Researcher: The target is the putative HTH-type transcriptional regulator YusO, from Actinomycetes.

Target sequence: MTNPRGREPERVPESDPSDLLTHATRGLRRRWAASLEPWGLAPHEARALRVISDSDGARLSDIAAHLRIAPRSATEVVDALQEKSLVERTPDPTDRRAVLAVPTDTGRALAEEIGAARLQVSRDYFSRLEPQEQDQLAALLHRLIAD

Starting binder: MKRKKLARKYSKEFEKEAKKWMKEEGISKSIYIQMVMFHNEVLRNPELVGSKKALKKLKKKLKKFKKEGVSPKVLKKFAKAVKRHARKVKKELQ

Structure prediction before any mutation:
């Protein structure tokens, strides 16, 4: 007489909040990345361009810190943006040993369009929820990220 | 590097021309950005100037802008400016 008690394999149910949040986040990020397609920008290039444009110039070290990437990676991103003529390098007027990445006129215009597109993509994504449901979701997420 | 300096010089000239088209011919900000970025892409590859591949890319871009409502006048100016700047960069790098 035996009564085997095997444990079920660990399952990740479709209603699991961590799986759902991960999936929703990946979907939103995919849509943000797709919105860059008209301009042929990689997501990290778009992020850097917005930082540079928002501050009207940034040191490469500040770009690296803001994006949480290595200094070499920040150099490569600024090189790519400069190749596309979206930024220029100029000496920092407060420290001649430092170099600033500053936006060109086209770089500023593109940063604005990217910001507008990101907002619209986000609005469209969350429009699947009623406004009250969006408020409820924001409140729940806030409780999760609060210290 | 000499290529990057030349590319930036002609990018500035093109930005000035395309801003004028935006003001005078009413092209959208989105079209302006796309035109500048395409122009700068061509200048990154001056060795391809005059090739079948480069011509095909230009024709495809012109068709897209036409579908988006860019006038034949502006399309002609755009194509001419891209070709003129690409030839200048190619010549000056020799």
């Amino acid at each position: 007489m035996t009564n085997p008690r095997g444990r079920e394999p660990e399952r990740v149910p479709e209603s699991d909040p961590s799986d759902l949040l991960t999936h929703a986040t990946r979907g939103l990020r995919r849509r943000w990345a797709a919105s860059l397609e008209p301009w042929g920008l990689a997501p990290h290039e778009a992020r850097a361009l917005r930082v540079i444009s928002d501050s009207d110039g940034a040191r490469l070290s500040d770009i690296a810190a803001h994006l949480r990437i290595a200094p070499r990676s920040a150099t490569e991103v600024v090189d790519a943006l400069q190749e596309k003529s979206l930024v220029e390098r100029t000496p920092d007027p407060t420290d001649r040993r430092a170099v600033l990445a500053v936006p060109t006129d086209t770089g500023r215009a593109l940063a604005e369009e990217i910001g507008a597109a990101r907002l619209q993509v986000s609005r469209d994504y969350f429009s699947r929820l009623e406004p009250q449901e969006q408020d409820q979701l924001a409140a729940l997420l806030h409780r999760l990220i609060a210290d | 590097m000499k290529r990057k300096k030349l590319a930036r010089k002609y990018s500035k000239e093109f930005e000035k021309e395309a801003k004028k088209w935006m003001k005078e011919e009413g092209i959208s900000k989105s079209i302006y950005i796309q035109m500048v970025m395409f122009h700068n892409e061509v200048l990154r590859n001056p060795e391809l100037v005059g090739s079948k591949k480069a011509l095909k890319k230009l024709k495809k871009k012109l068709k897209k802008f036409k579908k988006e409502g860019v006038s034949p006048k502006v399309l002609k100016k755009f194509a001419k400016a891209v070709k003129r700047h690409a030839r200048k960069v190619k010549k000056e790098l020799q």

Modeller: All structures and binding outcomes here are computed predictions, not measurements.

Researcher: What does the first trial, K4M in the binder's first helix, do to the strength of the complex?

Modeller: Nothing notable is predicted, so the starting design remains the reference. K4 forms a salt bridge with target E83, whereas methionine only grazes target Q82. Binder R8 also loses its bridge to target E88 and its packing on T104. These contacts seem dispensable here.

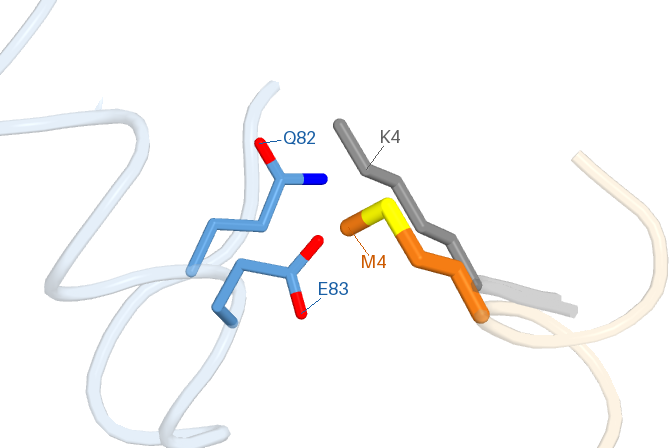
K4M beside target Q82 and E83, with the old side chain gray, the new one orange and target residues blue. In every panel, a dashed line is a polar contact in that particular model; the text goes by what most predictions agree on, which may be fewer bonds.

Researcher: E15T in the first helix with M37W in the second: good idea or bad idea for binding?

Modeller: Predicted binding drops sharply, and no reliable placement emerges. In the reference, E15 hydrogen-bonds to the backbone and side chain of target T106, while M37 rests against target W39 and L110. Either mutation could be responsible.

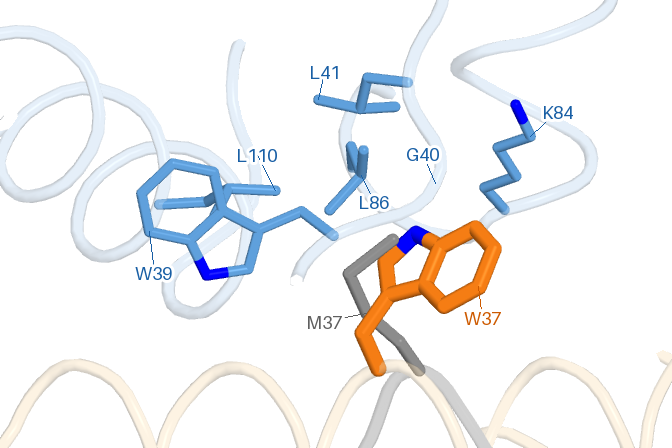
M37W among target W39, L41, K84, L86 and L110.

Researcher: How would you characterise the impact of M37W alone on the bound state?

Modeller: The modelled bound state is greatly destabilised, again without a trustworthy pose, so this mutation suffices without E15T. Flexible methionine can probably adapt to the hydrophobic patch at target W39 and L110 in a way that a bulky, rigid ring cannot.

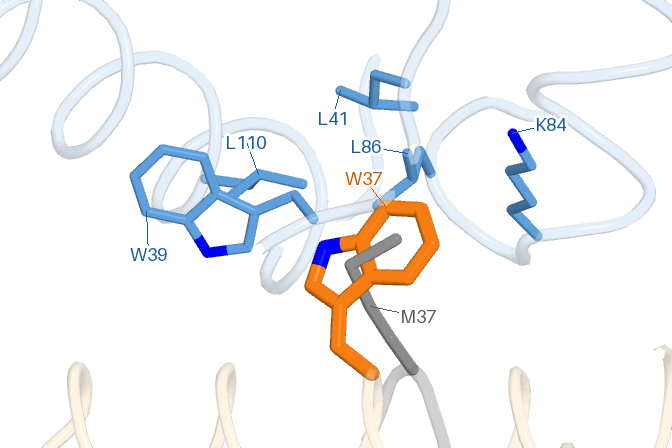
M37W alone, with target W39, L41, K84, L86 and L110.

Researcher: Is E24K, in the first helix, enhancing, neutral or detrimental for affinity?

Modeller: Neutral in the prediction, and the reference stays. Neither side chain keeps up a contact with the target, which may be why reversing the charge matters so little.

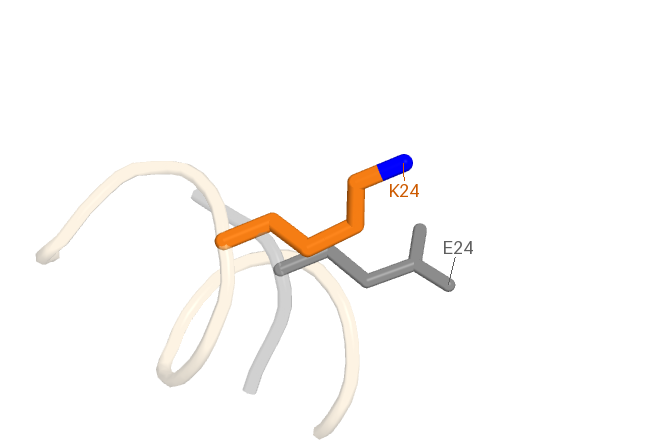
E24K, with no target residue near enough to draw.

Researcher: Does I33M, in the second helix, weaken or strengthen the association?

Modeller: It is predicted to weaken it severely, leaving the binder's placement uncertain. I33 packs against target A109, L110 and E113. Methionine is also hydrophobic, so the compact, branched shape of isoleucine probably matters.

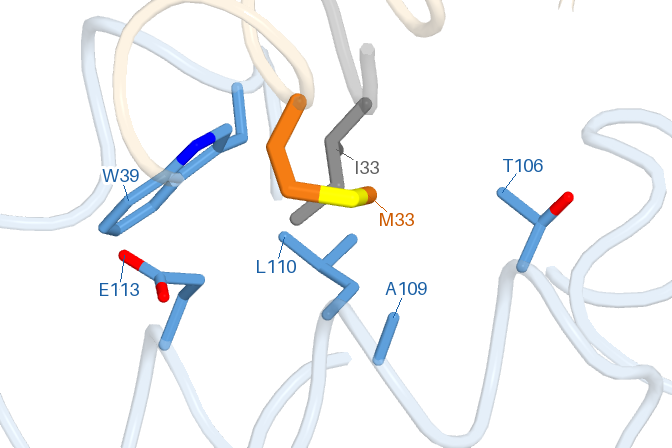
I33M near target W39, T106, A109, L110 and E113.

Researcher: If we swap in R3Q in the first helix and K29L in the second, does the binder hold on any differently?

Modeller: Yes, its predicted hold loosens. Q3 gives up the salt bridge to target E83. K29 bridges to target E112 and packs on A109 and E113, while leucine keeps only the E113 packing. Binder M37 and N40 gain packing, but R8 leaves target T104 and E15 loses its bond to the T106 side chain. Removing positive charges from an acidic surface plausibly hurts, though the mutations' shares are unknown.

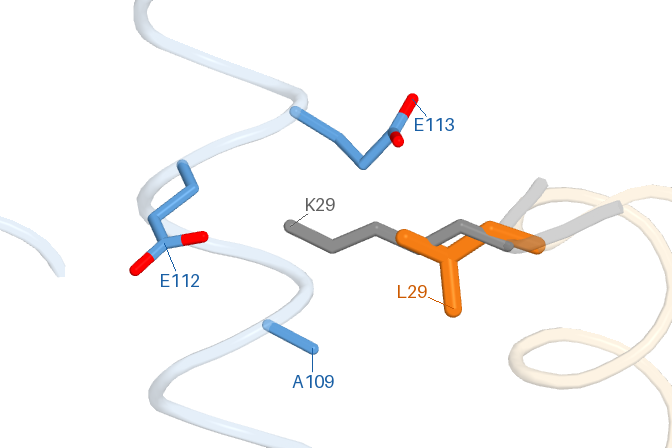
K29L beside target A109, E112 and E113.

Researcher: What does A7V, in the first helix, do to the complex?

Modeller: It strengthens the modelled complex and becomes the reference. Alanine has no lasting target contact, and the larger valine just reaches S85 in a target loop. It may fill a little space, but so light a touch is a thin explanation.

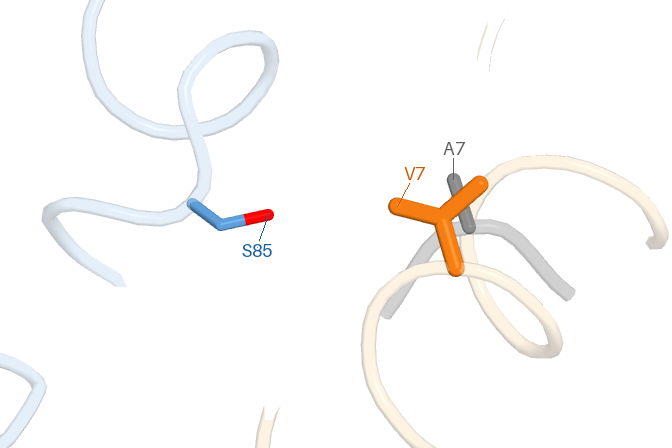
A7V next to target S85.

Researcher: Is S11Y in the first helix, together with M37G, a good idea for binding?

Modeller: Computed binding falls steeply, with no dependable bound arrangement. In the reference, S11 brushes target S85, and M37 lightly meets target W39, K84 and L110. Tyrosine might crowd the interface, while glycine removes a hydrophobic side chain and tends to destabilise helices. The trial cannot separate these effects.

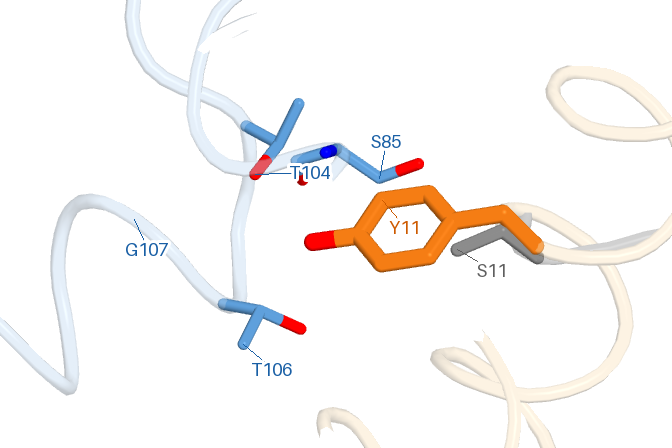
S11Y laid onto the earlier design's pose, with target S85, T104, T106 and G107.

Researcher: How does F14M, in the first helix, affect the bound state?

Modeller: The predicted bound state is stabilised, and F14M joins A7V in the reference. Neither phenylalanine nor methionine steadily touches the target, although binder R3 regains a salt bridge to target E83. A shift in the binder's internal packing is possible, but the contacts don't establish a cause.

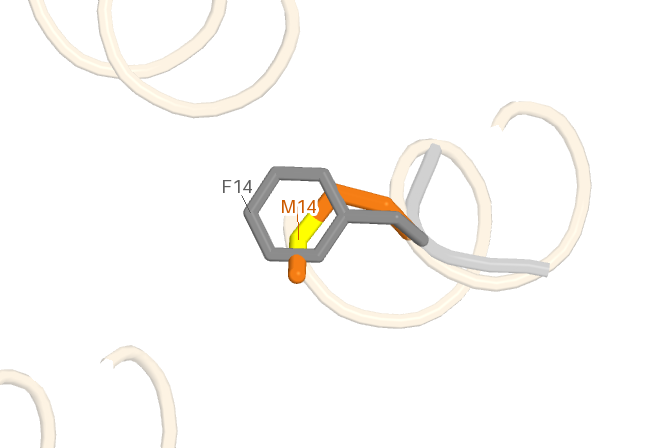
F14M, with no target residue within drawing range.

Researcher: How would you classify the effect of V36I, in the second helix, on affinity?

Modeller: Detrimental, as modelled. Both side chains pack on target T106, and binder M37 even gains packing on target W39. The extra carbon may fit poorly, but the contacts leave the decline unexplained.

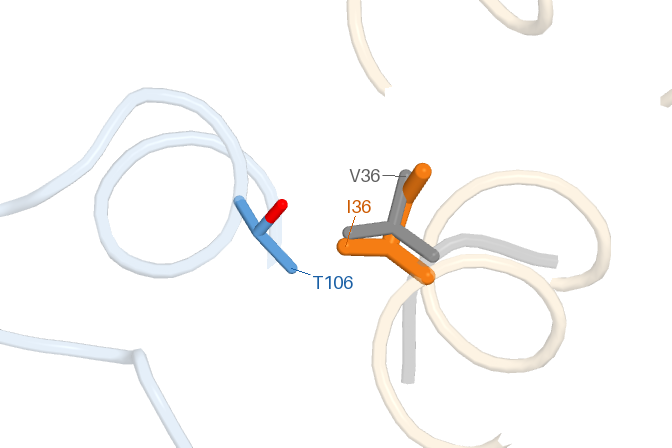
V36I against target T106.

Researcher: Do K4Q and E15S together weaken or strengthen the association?

Modeller: They weaken it greatly in the prediction. Position 4 trades a faint touch on target E83 for packing on Q82, and binder R8 shifts its packing from target T104 to E88. Serine only skims target D105 and T106, without glutamate's hydrogen bonds. Since K4M is tolerated, I suspect E15S, but it isn't isolated here.

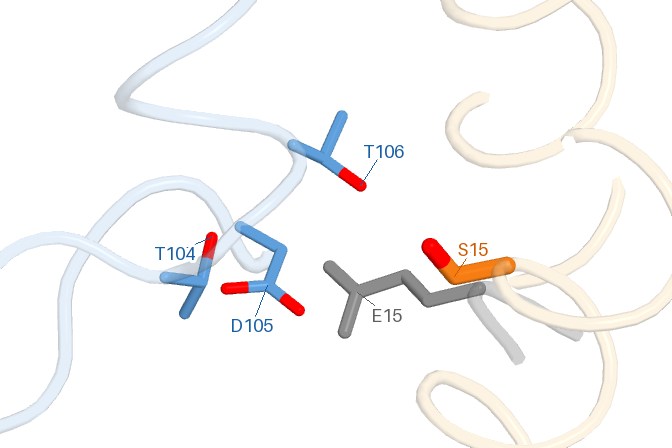
E15S near target T104, D105 and T106.

Researcher: With Q34R and N40A in the second helix, does the binder hold on any differently?

Modeller: Yes, it is expected to hold better, and both mutations enter the reference. Q34 packs on target W39, whereas arginine only brushes P38 and W39. N40 lightly touches target K84 and S85, and alanine adds a glancing contact with E83. Elsewhere, binder S11 and Y32 gain hydrogen bonds to target S85 and T106 respectively, although I33 leaves target W39 and K4 nears the like-charged target R89. The helices may seat better, but neither mutation can be credited alone.

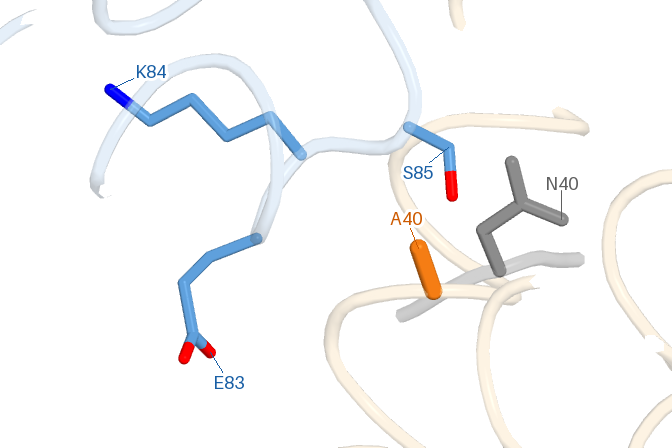
N40A beside target E83, K84 and S85.

Researcher: What does K29F do to the strength of the complex?

Modeller: It lowers the predicted strength. Lysine now forms salt bridges with target E112 and E113 and packs on A109 and E113. Phenylalanine loses the bridges and scarcely reaches A109 and E113, though binder I33 regains target W39. As with the earlier leucine, a hydrophobic group seems a poor partner for these glutamates.

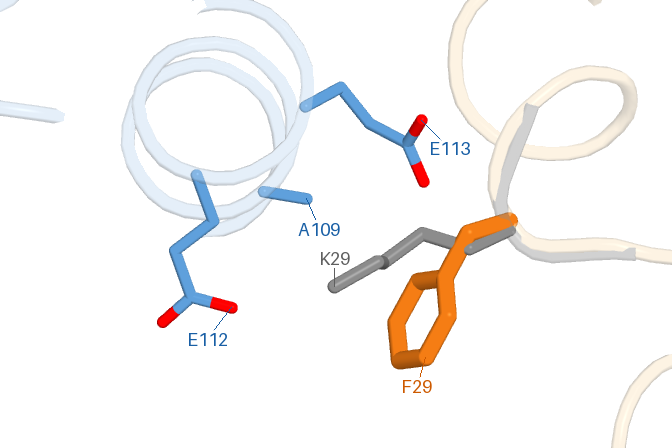
K29F facing target A109, E112 and E113.

Researcher: Y32F and A40L, both in the second helix: good or bad for binding?

Modeller: Modelled affinity falls a long way. F32 packs on target D105, T106 and A109 but lacks the hydroxyl that bonds to T106. L40 packs on target K84, which alanine only grazes. Binder K4, K12 and E15 gain polar contacts, while R8 loses target E88 and T104. The missing hydroxyl, the added bulk or both could be responsible.

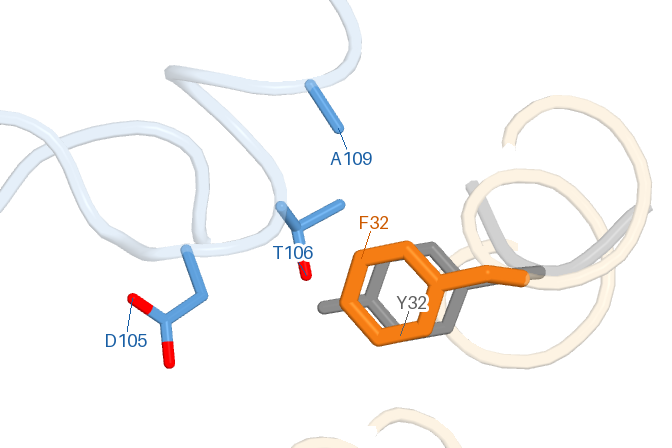
Y32F with target D105, T106 and A109.

Researcher: What is the impact of E15H on the bound state?

Modeller: It is strongly destabilised in the prediction. Histidine still hydrogen-bonds to the side chain of target T106, packs on T104 and T106, and adds a bond to the S85 backbone. However, glutamate's bond to the T106 backbone disappears, as does binder R8's packing on T104. That backbone bond may be hard to replace.

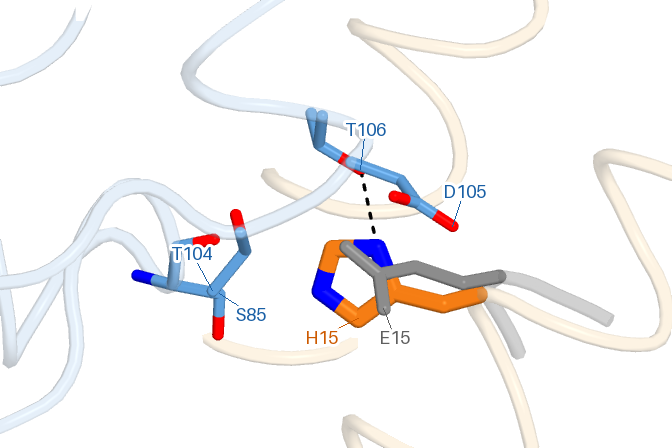
E15H among target S85, T104, D105 and T106.

Researcher: And is E15K enhancing, neutral or detrimental?

Modeller: Highly detrimental to predicted affinity. Glutamate sits near the like-charged target D105, yet lysine makes no salt bridge there and only just reaches T106. The T106 hydrogen bonds vanish, along with binder S11's bond to target S85 and R8's packing on T104. A carboxylate can accept a hydrogen bond from a backbone amide and lysine cannot, which probably outweighs relieving the repulsion.

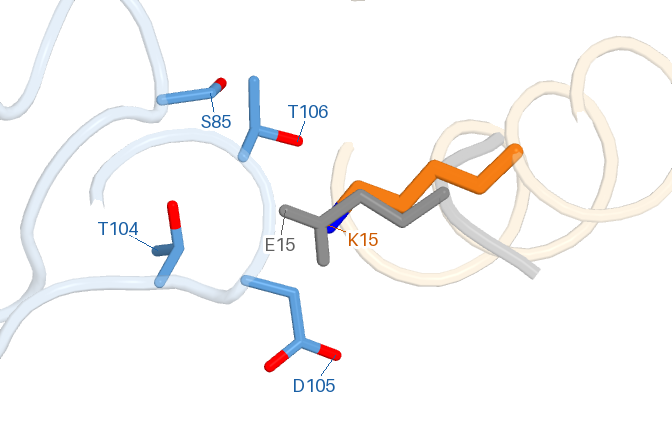
E15K near target S85, T104, D105 and T106.

Researcher: Which design is best overall?

Modeller: The one carrying A7V, F14M, Q34R and N40A. Its predicted binding is far better than the starting design's, and its interface is modelled with confidence.

Final binder: MKRKKLVRKYSKEMEKEAKKWMKEEGISKSIYIRMVMFHAEVLRNPELVGSKKALKKLKKKLKKFKKEGVSPKVLKKFAKAVKRHARKVKKELQ

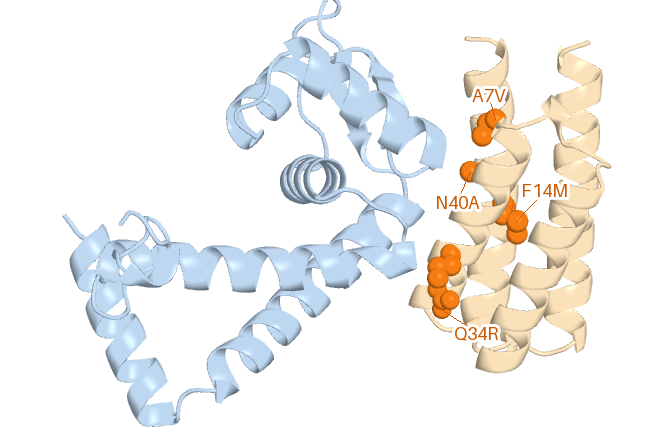
The final complex, with the target pale blue, the binder pale orange and side chains that differ from the start as orange spheres.

Researcher: What does this target want from a binder?

Modeller: The predictions favor a close fit around target T106, with glutamate at binder position 15 for hydrogen bonding and valine at 36 for packing. Y32 also bonds there, though its role is never isolated. They favor isoleucine at 33 against target A109 and L110, methionine at 37 against target W39, L86 and L110, and lysine at 29 facing target E112 and E113.

Around that core, binder R8 and K19 pair with target E88 and D105, and R44 bonds to the target's E83 backbone, all untested by mutation. V7 and M14 each help in the predictions, as do R34 and A40 as a pair, while positions 4 and 24 appear tolerant. The changes to avoid are replacing E15, making position 29 hydrophobic, and altering the shape or adding bulk at 33, 36 or 37.